The binder covers a mixed surface of helices and loops on flagellin N-methylase from Planctomycetota. This surface runs from a greasy patch of phenylalanines and leucines near the target's N-terminus, along a leucine-bearing helix, to loops rich in glycine, glutamate and aromatic residues.

The target sequence, which may be one domain of the protein, is: MSFMSLGLFGSFGFSRMCSQSDHPLAPWYVAGLAFECSQCGRCCAGPEEGYVWLTEAEIIAIASHLGMDPVEVRKRYVRKAEGRYSLREVPRSHDCVFLTADQGNGRGCRIYPVRPAQCRTWPFWDANLQDPTSWTLANLRCKGINRGRRFSFEEIELRRRATHAR

The starting design, a 69-residue minibinder of two helices joined by a short loop, is: QSLKERIKEILIKELVRIYKKLEAQVKKLQKKVHKSGDYEKELEMQKIAKAKVRKMVIIEEIVMKIMAL

In silico complex, binder last:
Amino acid sequence: MSFMSLGLFGSFGFSRMCSQSDHPLAPWYVAGLAFECSQCGRCCAGPEEGYVWLTEAEIIAIASHLGMDPVEVRKRYVRKAEGRYSLREVPRSHDCVFLTADQGNGRGCRIYPVRPAQCRTWPFWDANLQDPTSWTLANLRCKGINRGRRFSFEEIELRRRATHAR
Amino acid sequence: QSLKERIKEILIKELVRIYKKLEAQVKKLQKKVHKSGDYEKELEMQKIAKAKVRKMVIIEEIVMKIMAL
């Protein structure tokens, strides 16, 4: 019986990733990580319900980008949940309200240049950066991981810390 | 010998079944939080996913040992 035909040795590759050094003085990603957003829309789409938390400054930036009054942006695109503001979702699909319906080239974001920090800092979140296994797990959701240009340690840390400002 | 090969086949088959189930669970966990705004929930789901991956690694090691018998 071949392991290759059952997928054991080709699946995820986690066995080799678990042998990473645990030296306490340097994060495992100190040499940087590659990433490129292809604007595929997968992180913006349902079927799972989700929240994209917003600050006041982010609502204002969205409004400026769209050429709209911030009050109107709140009415049309923002919902209040758990005492915080979040982007609205399309009711049945749970797609982000700003997810486009493009064909042939994926589904983009209507506000890409002014995306909230939560969206803009992906994949450089604490959860994904814990260790190489966490990074590999994130790659299952996002095919841009390990592609494109290399982000330096400093660029990664800037984005990681930005998720804490919320 | 023939019995030994039969026992190995049964064990590997069951271990592969468990491995595939764990793999599916890991993939589902990753899809569930792909646009979560809850960083604490993301960390907890990753902890759960990693525990399942550790079990998968152990299964790979056991299968390798059984194949070598």

All structures and binding effects here are computed, not measured. Each mutant is made from the working design, the best so far, and is compared with it.

What verdict would you give V16M for binding the target? Val16, in the binder's first helix, rests against target Leu6 and Leu8.

Result: Neutral; predicted binding is flat, and Val16 stays. The methionine keeps target Leu8 and trades Leu6 for Phe9, while binder Tyr19 stops packing against Leu8. The exchange of hydrophobic contacts seems to come out even.

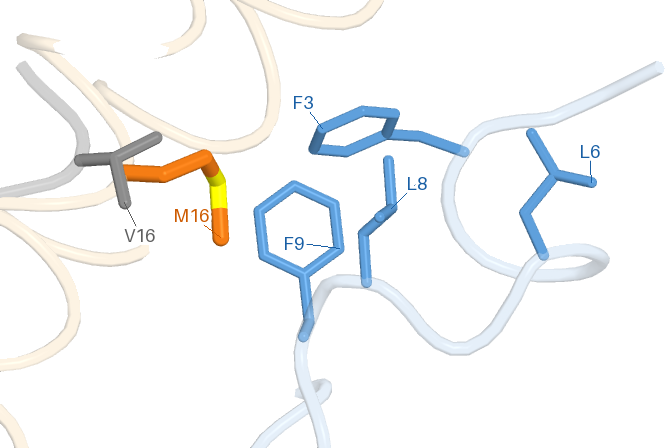
V16M is shown near target Phe3, Leu6, Leu8 and Phe9, with the old side chain gray, the new one orange and the target's residues blue. The close-ups each come from a single predicted structure, whose polar contacts are dashed; the discussion ignores those that don't recur across predictions.

Judge the K27H mutant: does binding to the target drop? Lys27, in the binder's first helix, lies against target Leu140.

Result: No, it is predicted to climb, and K27H joins the working design. Histidine keeps the Leu140 contact. Binder Val53 takes over from Glu23 in touching target Phe12, and binder Met64 leaves target Phe3. A compact, mostly uncharged ring may suit a leucine neighbour better than a flexible, charged lysine does.

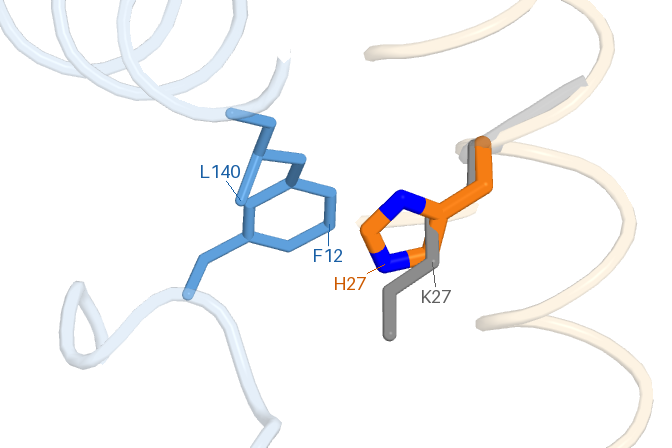
K27H is shown with target Phe12 and Leu140.

How does Q30H change affinity for the target? Gln30, in the binder's first helix, sits against target Leu137 and Arg141, and its backbone hydrogen-bonds to that arginine.

Result: It is predicted to lower it, so Gln30 stays. The mutant cannot be placed reliably on the target, which leaves no new contacts to read. A rigid ring may fit poorly where glutamine can bend.

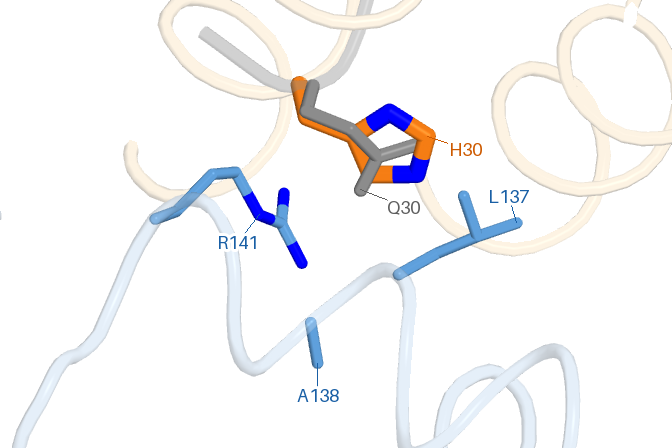
Q30H is shown with target Leu137, Ala138 and Arg141.

What verdict would you give Q30K? It replaces the same binder glutamine, lodged against target Leu137 and Arg141.

Result: Strongly unfavourable; predicted binding goes far down, and the mutant is set aside. Again no dependable bound arrangement emerges. A positive charge beside target Arg141 could contribute, but histidine's loss suggests a broader preference for glutamine's shape and neutral amide.

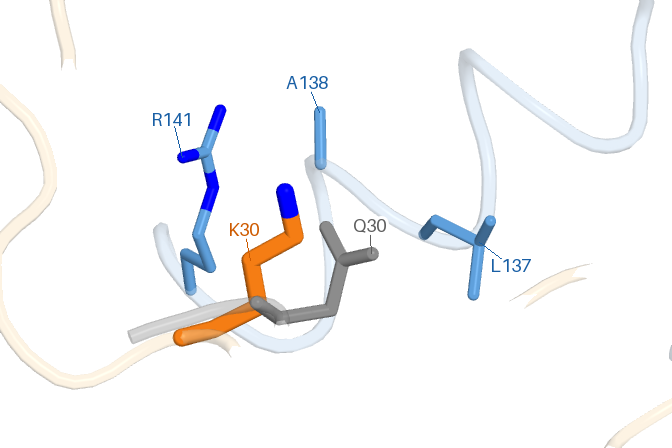
Q30K is shown with target Leu137, Ala138 and Arg141.

Judge the G37E mutant: does binding drop? Gly37, in the binder's loop, only grazes target Tyr51, Trp53 and Gln118.

Result: Yes, computed binding drops sharply, and Gly37 is retained. The mutant's position on the target is uncertain. Glycine may allow a turn that other residues strain to make, or there may be no room for a charged side chain here.

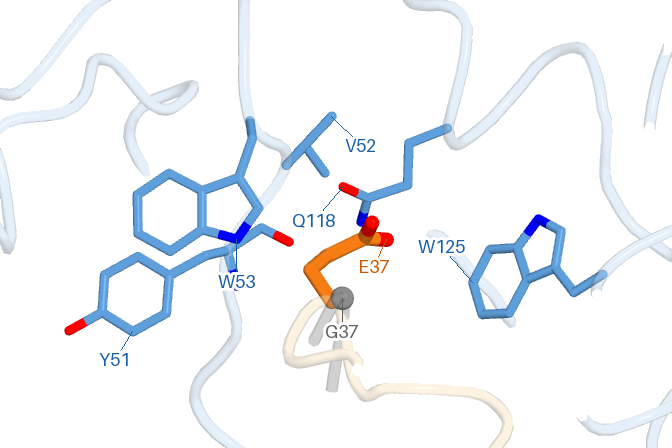
G37E is laid onto the earlier design's pose, beside target Tyr51, Val52, Trp53, Gln118 and Trp125.

How does K31Y/S36T change affinity? Lys31, in the binder's first helix, brushes target Arg141, and Ser36, in the binder's loop, brushes target Tyr51.

Result: The pair is predicted to raise it, and both mutations are carried forward. Tyr31 lies against target Arg141 and hydrogen-bonds to it through its own backbone, while Thr36 lightly touches target Tyr51 and Trp53. Binder Lys35 meets target Glu49, binder Tyr39 hydrogen-bonds to target Asp126, and binder Met64 regains target Phe3. Replacing a like charge beside arginine with an aromatic face is plausibly helpful, but the gain cannot be assigned to either mutation alone.

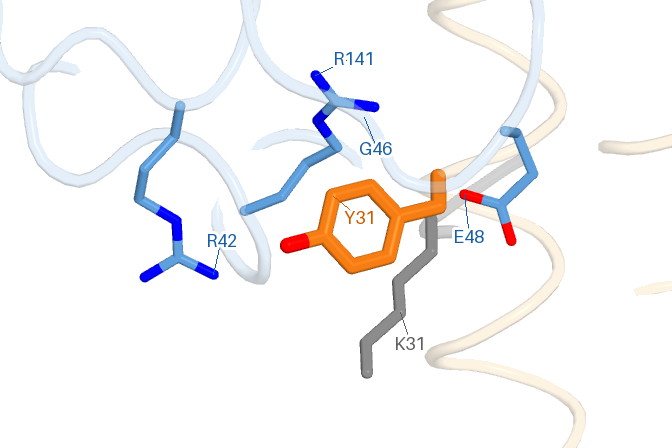
K31Y is shown with target Arg42, Gly46, Glu48 and Arg141.

What verdict would you give Q30E/V57L? Binder Gln30 now rests on target Leu137, and Val57, in the binder's second helix, on target Phe14.

Result: Strongly unfavourable; modelled binding falls steeply, and neither mutation is kept. There is no trustworthy complex to inspect. The earlier losses at position 30 cast suspicion on Q30E, although V57L may share the blame.

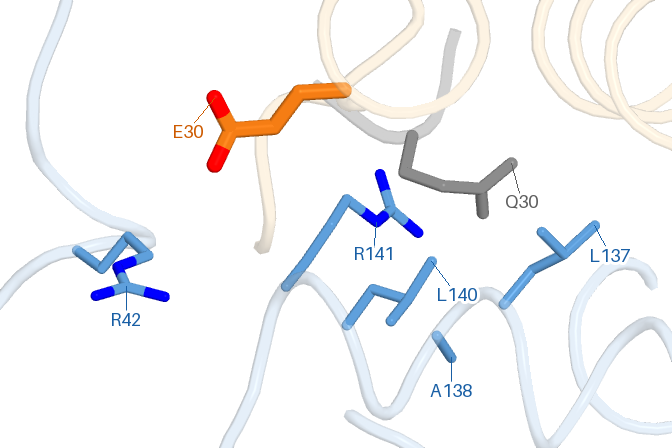
Q30E is shown with target Arg42, Leu137, Ala138, Leu140 and Arg141.

Judge the E42Q mutant: does binding drop? Glu42, in the binder's second helix, leans on target Trp125 and forms a salt bridge with target Arg166.

Result: No, predicted binding climbs, and E42Q enters the working design. Glutamine keeps the Trp125 contact without the salt bridge. Binder Tyr31 gains hydrogen bonds to the backbone of target Ala45 and Gly46 and settles against Pro47. Meanwhile binder His34 loses a hydrogen bond to target Arg141, and binder Lys35 lets go of target Glu48. A neutral amide probably costs less to bury beside tryptophan than a carboxylate does.

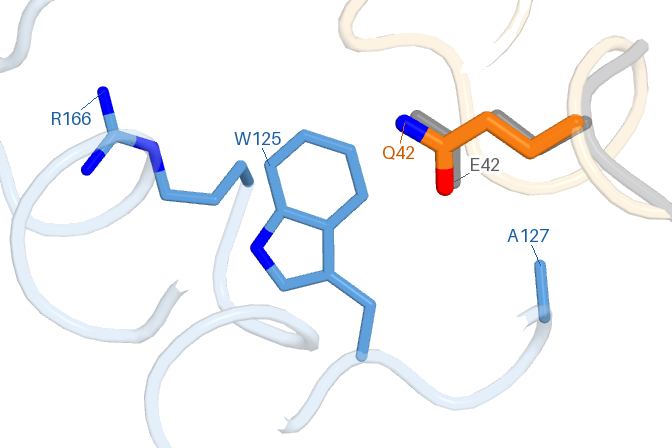
E42Q is shown with target Trp125, Ala127 and Arg166.

How does V33I change affinity? Val33, late in the binder's first helix, makes glancing contact with target Trp125 and Asn128.

Result: It is expected to raise it, and V33I is adopted. Isoleucine itself only skims Trp125, so its own contacts do not explain the gain. Binder Leu43 now meets target Asp126, binder Gln46 hydrogen-bonds to the backbone of target Ala127, and binder Val53 reaches target Leu137. The small addition of bulk may help seat the second helix.

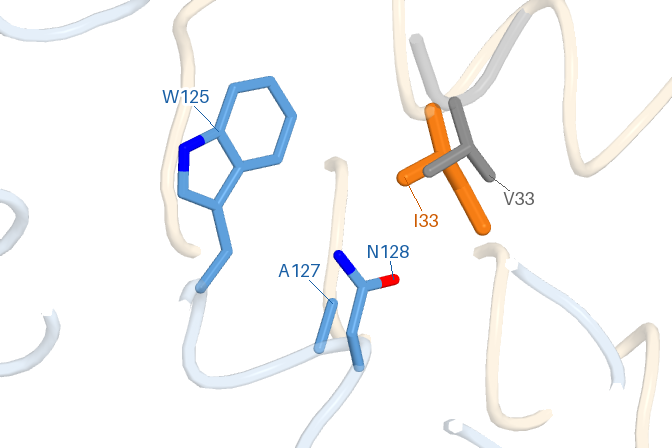
V33I is shown with target Trp125, Ala127 and Asn128.

What verdict would you give V16S? In the working design, binder Val16 sits against target Leu8.

Result: Neutral; computed binding is flat, and valine remains. Serine scarcely reaches Leu8, and binder Met67 loses target Phe3. With both methionine and serine tolerated, this position appears to contribute little.

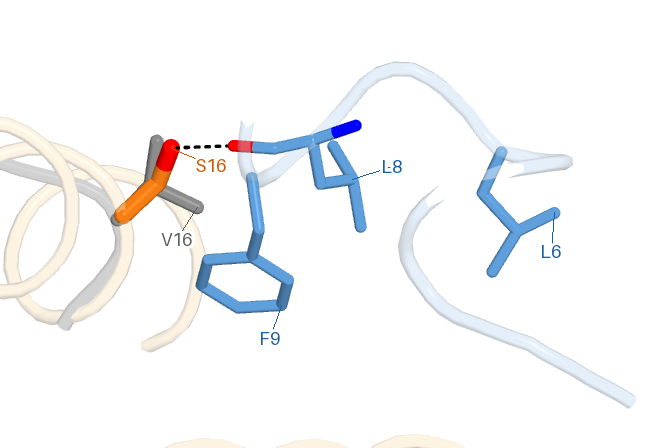
V16S is shown with target Leu6, Leu8 and Phe9.

Judge the I33Y mutant: does binding drop? Binder Ile33 has only faint contact with target Trp125.

Result: Yes, it drops in the prediction, and Ile33 stays. Tyrosine presses against target Trp122, Trp125, Ala127 and Asn128, hydrogen-bonding to the last, and binder Lys32, His34 and Lys35 also gain contacts. However, binder Tyr31 loses its hydrogen bonds to the backbone of target Gly46 and Glu48, and binder Leu43 leaves target Asp126. The large ring may win its contacts by displacing more valuable ones.

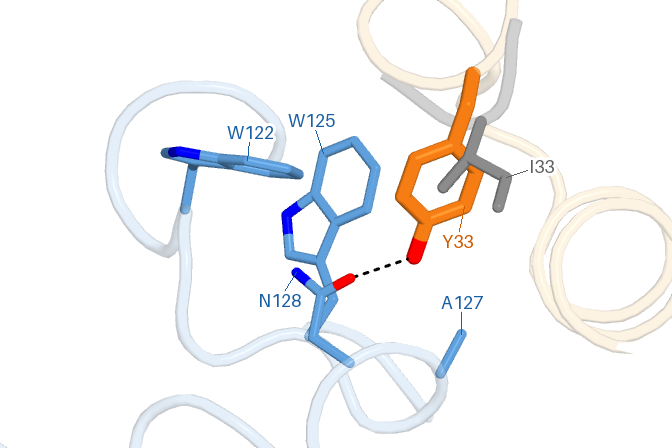
I33Y is shown with target Trp122, Trp125, Ala127 and Asn128.

How does E9K change affinity? Glu9, early in the binder's first helix, has no lasting contact with the target.

Result: It probably leaves predicted affinity unchanged, and it is not kept. Lysine finds no partner either, though binder Tyr39 loses its hydrogen bond to target Asp126. Reversing a charge away from the interface seems to matter little.

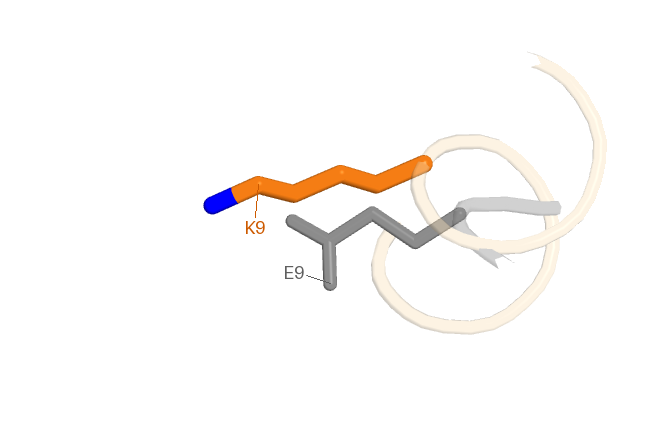
E9K is shown, with no target residue near enough to draw.

What verdict would you give I33L/A49R? Binder Ile33 skims target Trp125, and Ala49, in the binder's second helix, just reaches target Leu137.

Result: Strongly unfavourable; predicted binding goes far down, and both mutations are discarded. Leu33 grazes target Trp125, Ala127 and Asn128. Arg49 lies against target Leu137, which binder Gln30 no longer covers. Binder Lys28 and Lys35 gain contacts with target Glu48, and binder Tyr31 gains a hydrogen bond to target Arg141 but loses those to the Gly46 and Glu48 backbone. Arginine may crowd out Gln30, or leucine's different branching may shift the helices; this mutant cannot separate the two.

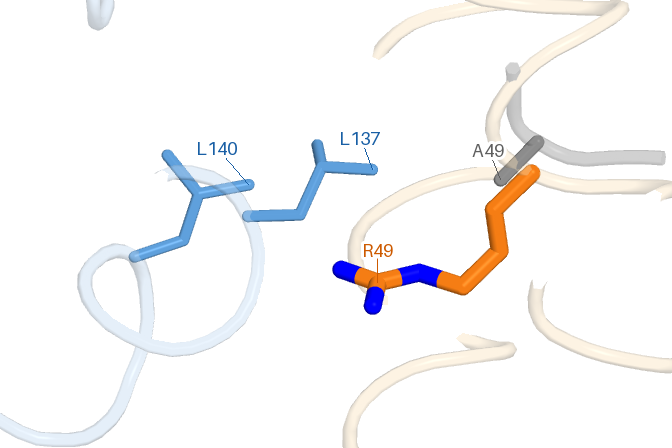
A49R is shown with target Leu137 and Leu140.

Judge the E61K mutant: does binding drop? Glu61, in the binder's second helix, has no consistent partner on the target.

Result: No, modelled binding holds steady, and Glu61 remains. Lysine does not engage the target either, which likely explains the indifference to charge.

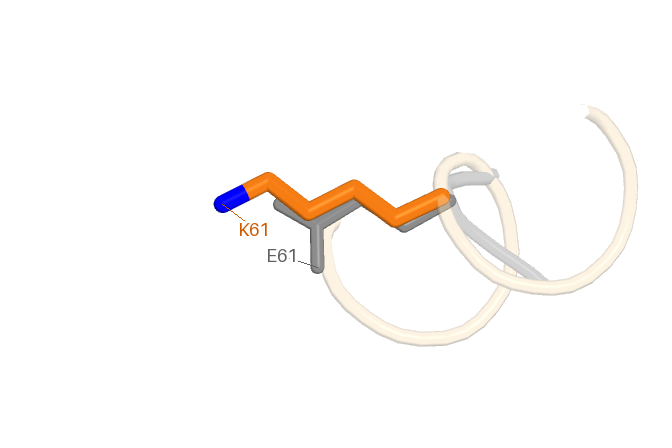
E61K is shown, with no target residue close enough to appear.

How does V57M change affinity? Val57, in the binder's second helix, nestles against target Phe14 and Cys18.

Result: It is expected to leave it about the same, so Val57 stays. Methionine makes no persistent target contact, which suggests that valine's contacts are dispensable.

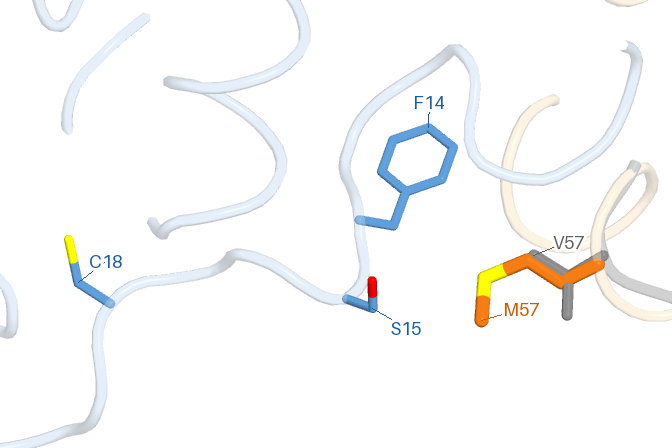
V57M is shown with target Phe14, Ser15 and Cys18.

What verdict would you give K32Q? Lys32, in the binder's first helix, lightly touches target Glu48.

Result: Neutral; predicted binding is flat, and Lys32 is retained. Glutamine touches Glu48 just as lightly, so the opposite charges were probably doing little for each other.

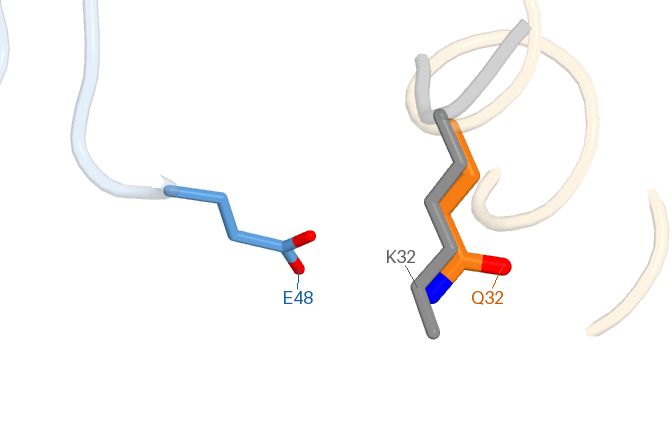
K32Q is shown with target Glu48.

The best design overall carries K27H/K31Y/V33I/S36T/E42Q. It is predicted to bind far better than the start, and its interface is modelled with confidence.

Its sequence is: QSLKERIKEILIKELVRIYKKLEAQVHKLQYKIHKTGDYEKQLEMQKIAKAKVRKMVIIEEIVMKIMAL

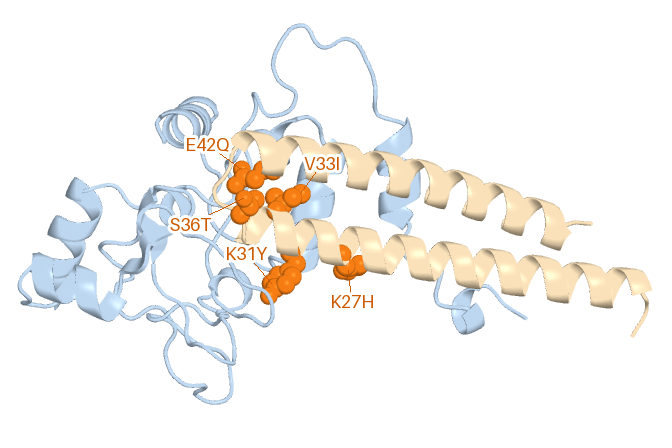
The whole final complex is shown with the target pale blue, the binder pale orange and the side chains that differ from the start as orange spheres.

What does this target want from a binder? The predictions favor largely uncharged side chains around the end of the first helix and the start of the second. Binder His27 sits on target Leu140, binder Gln30 on target Leu137 and Arg141, and binder Gln42 on target Trp125. Binder Tyr31, favored in company with Thr36, links target Arg141 to the backbone of the target's Gly46 to Glu48 loop. At binder position 33, isoleucine is preferred to valine or tyrosine, and at position 37, glycine to glutamate.

Other modelled contacts are untested by mutation. Binder Lys35, Asp38 and Lys50 form salt bridges with target Glu89, Arg84 and Asp131, respectively. Binder Tyr39, Leu43 and Gln46 cover the region of target Asp126 and Ala127, and the binder's hydrophobic Val63, Met64 and Met67 gather around target Phe3.

Single mutations at binder positions 9, 16, 32, 57 and 61 make little computed difference. The predictions argue against replacing binder Gln30 or Gly37, against tyrosine at position 33, and against the I33L/A49R pair. They favor preserving the fit around binder Gln30 and Tyr31 over adding contacts that disturb it.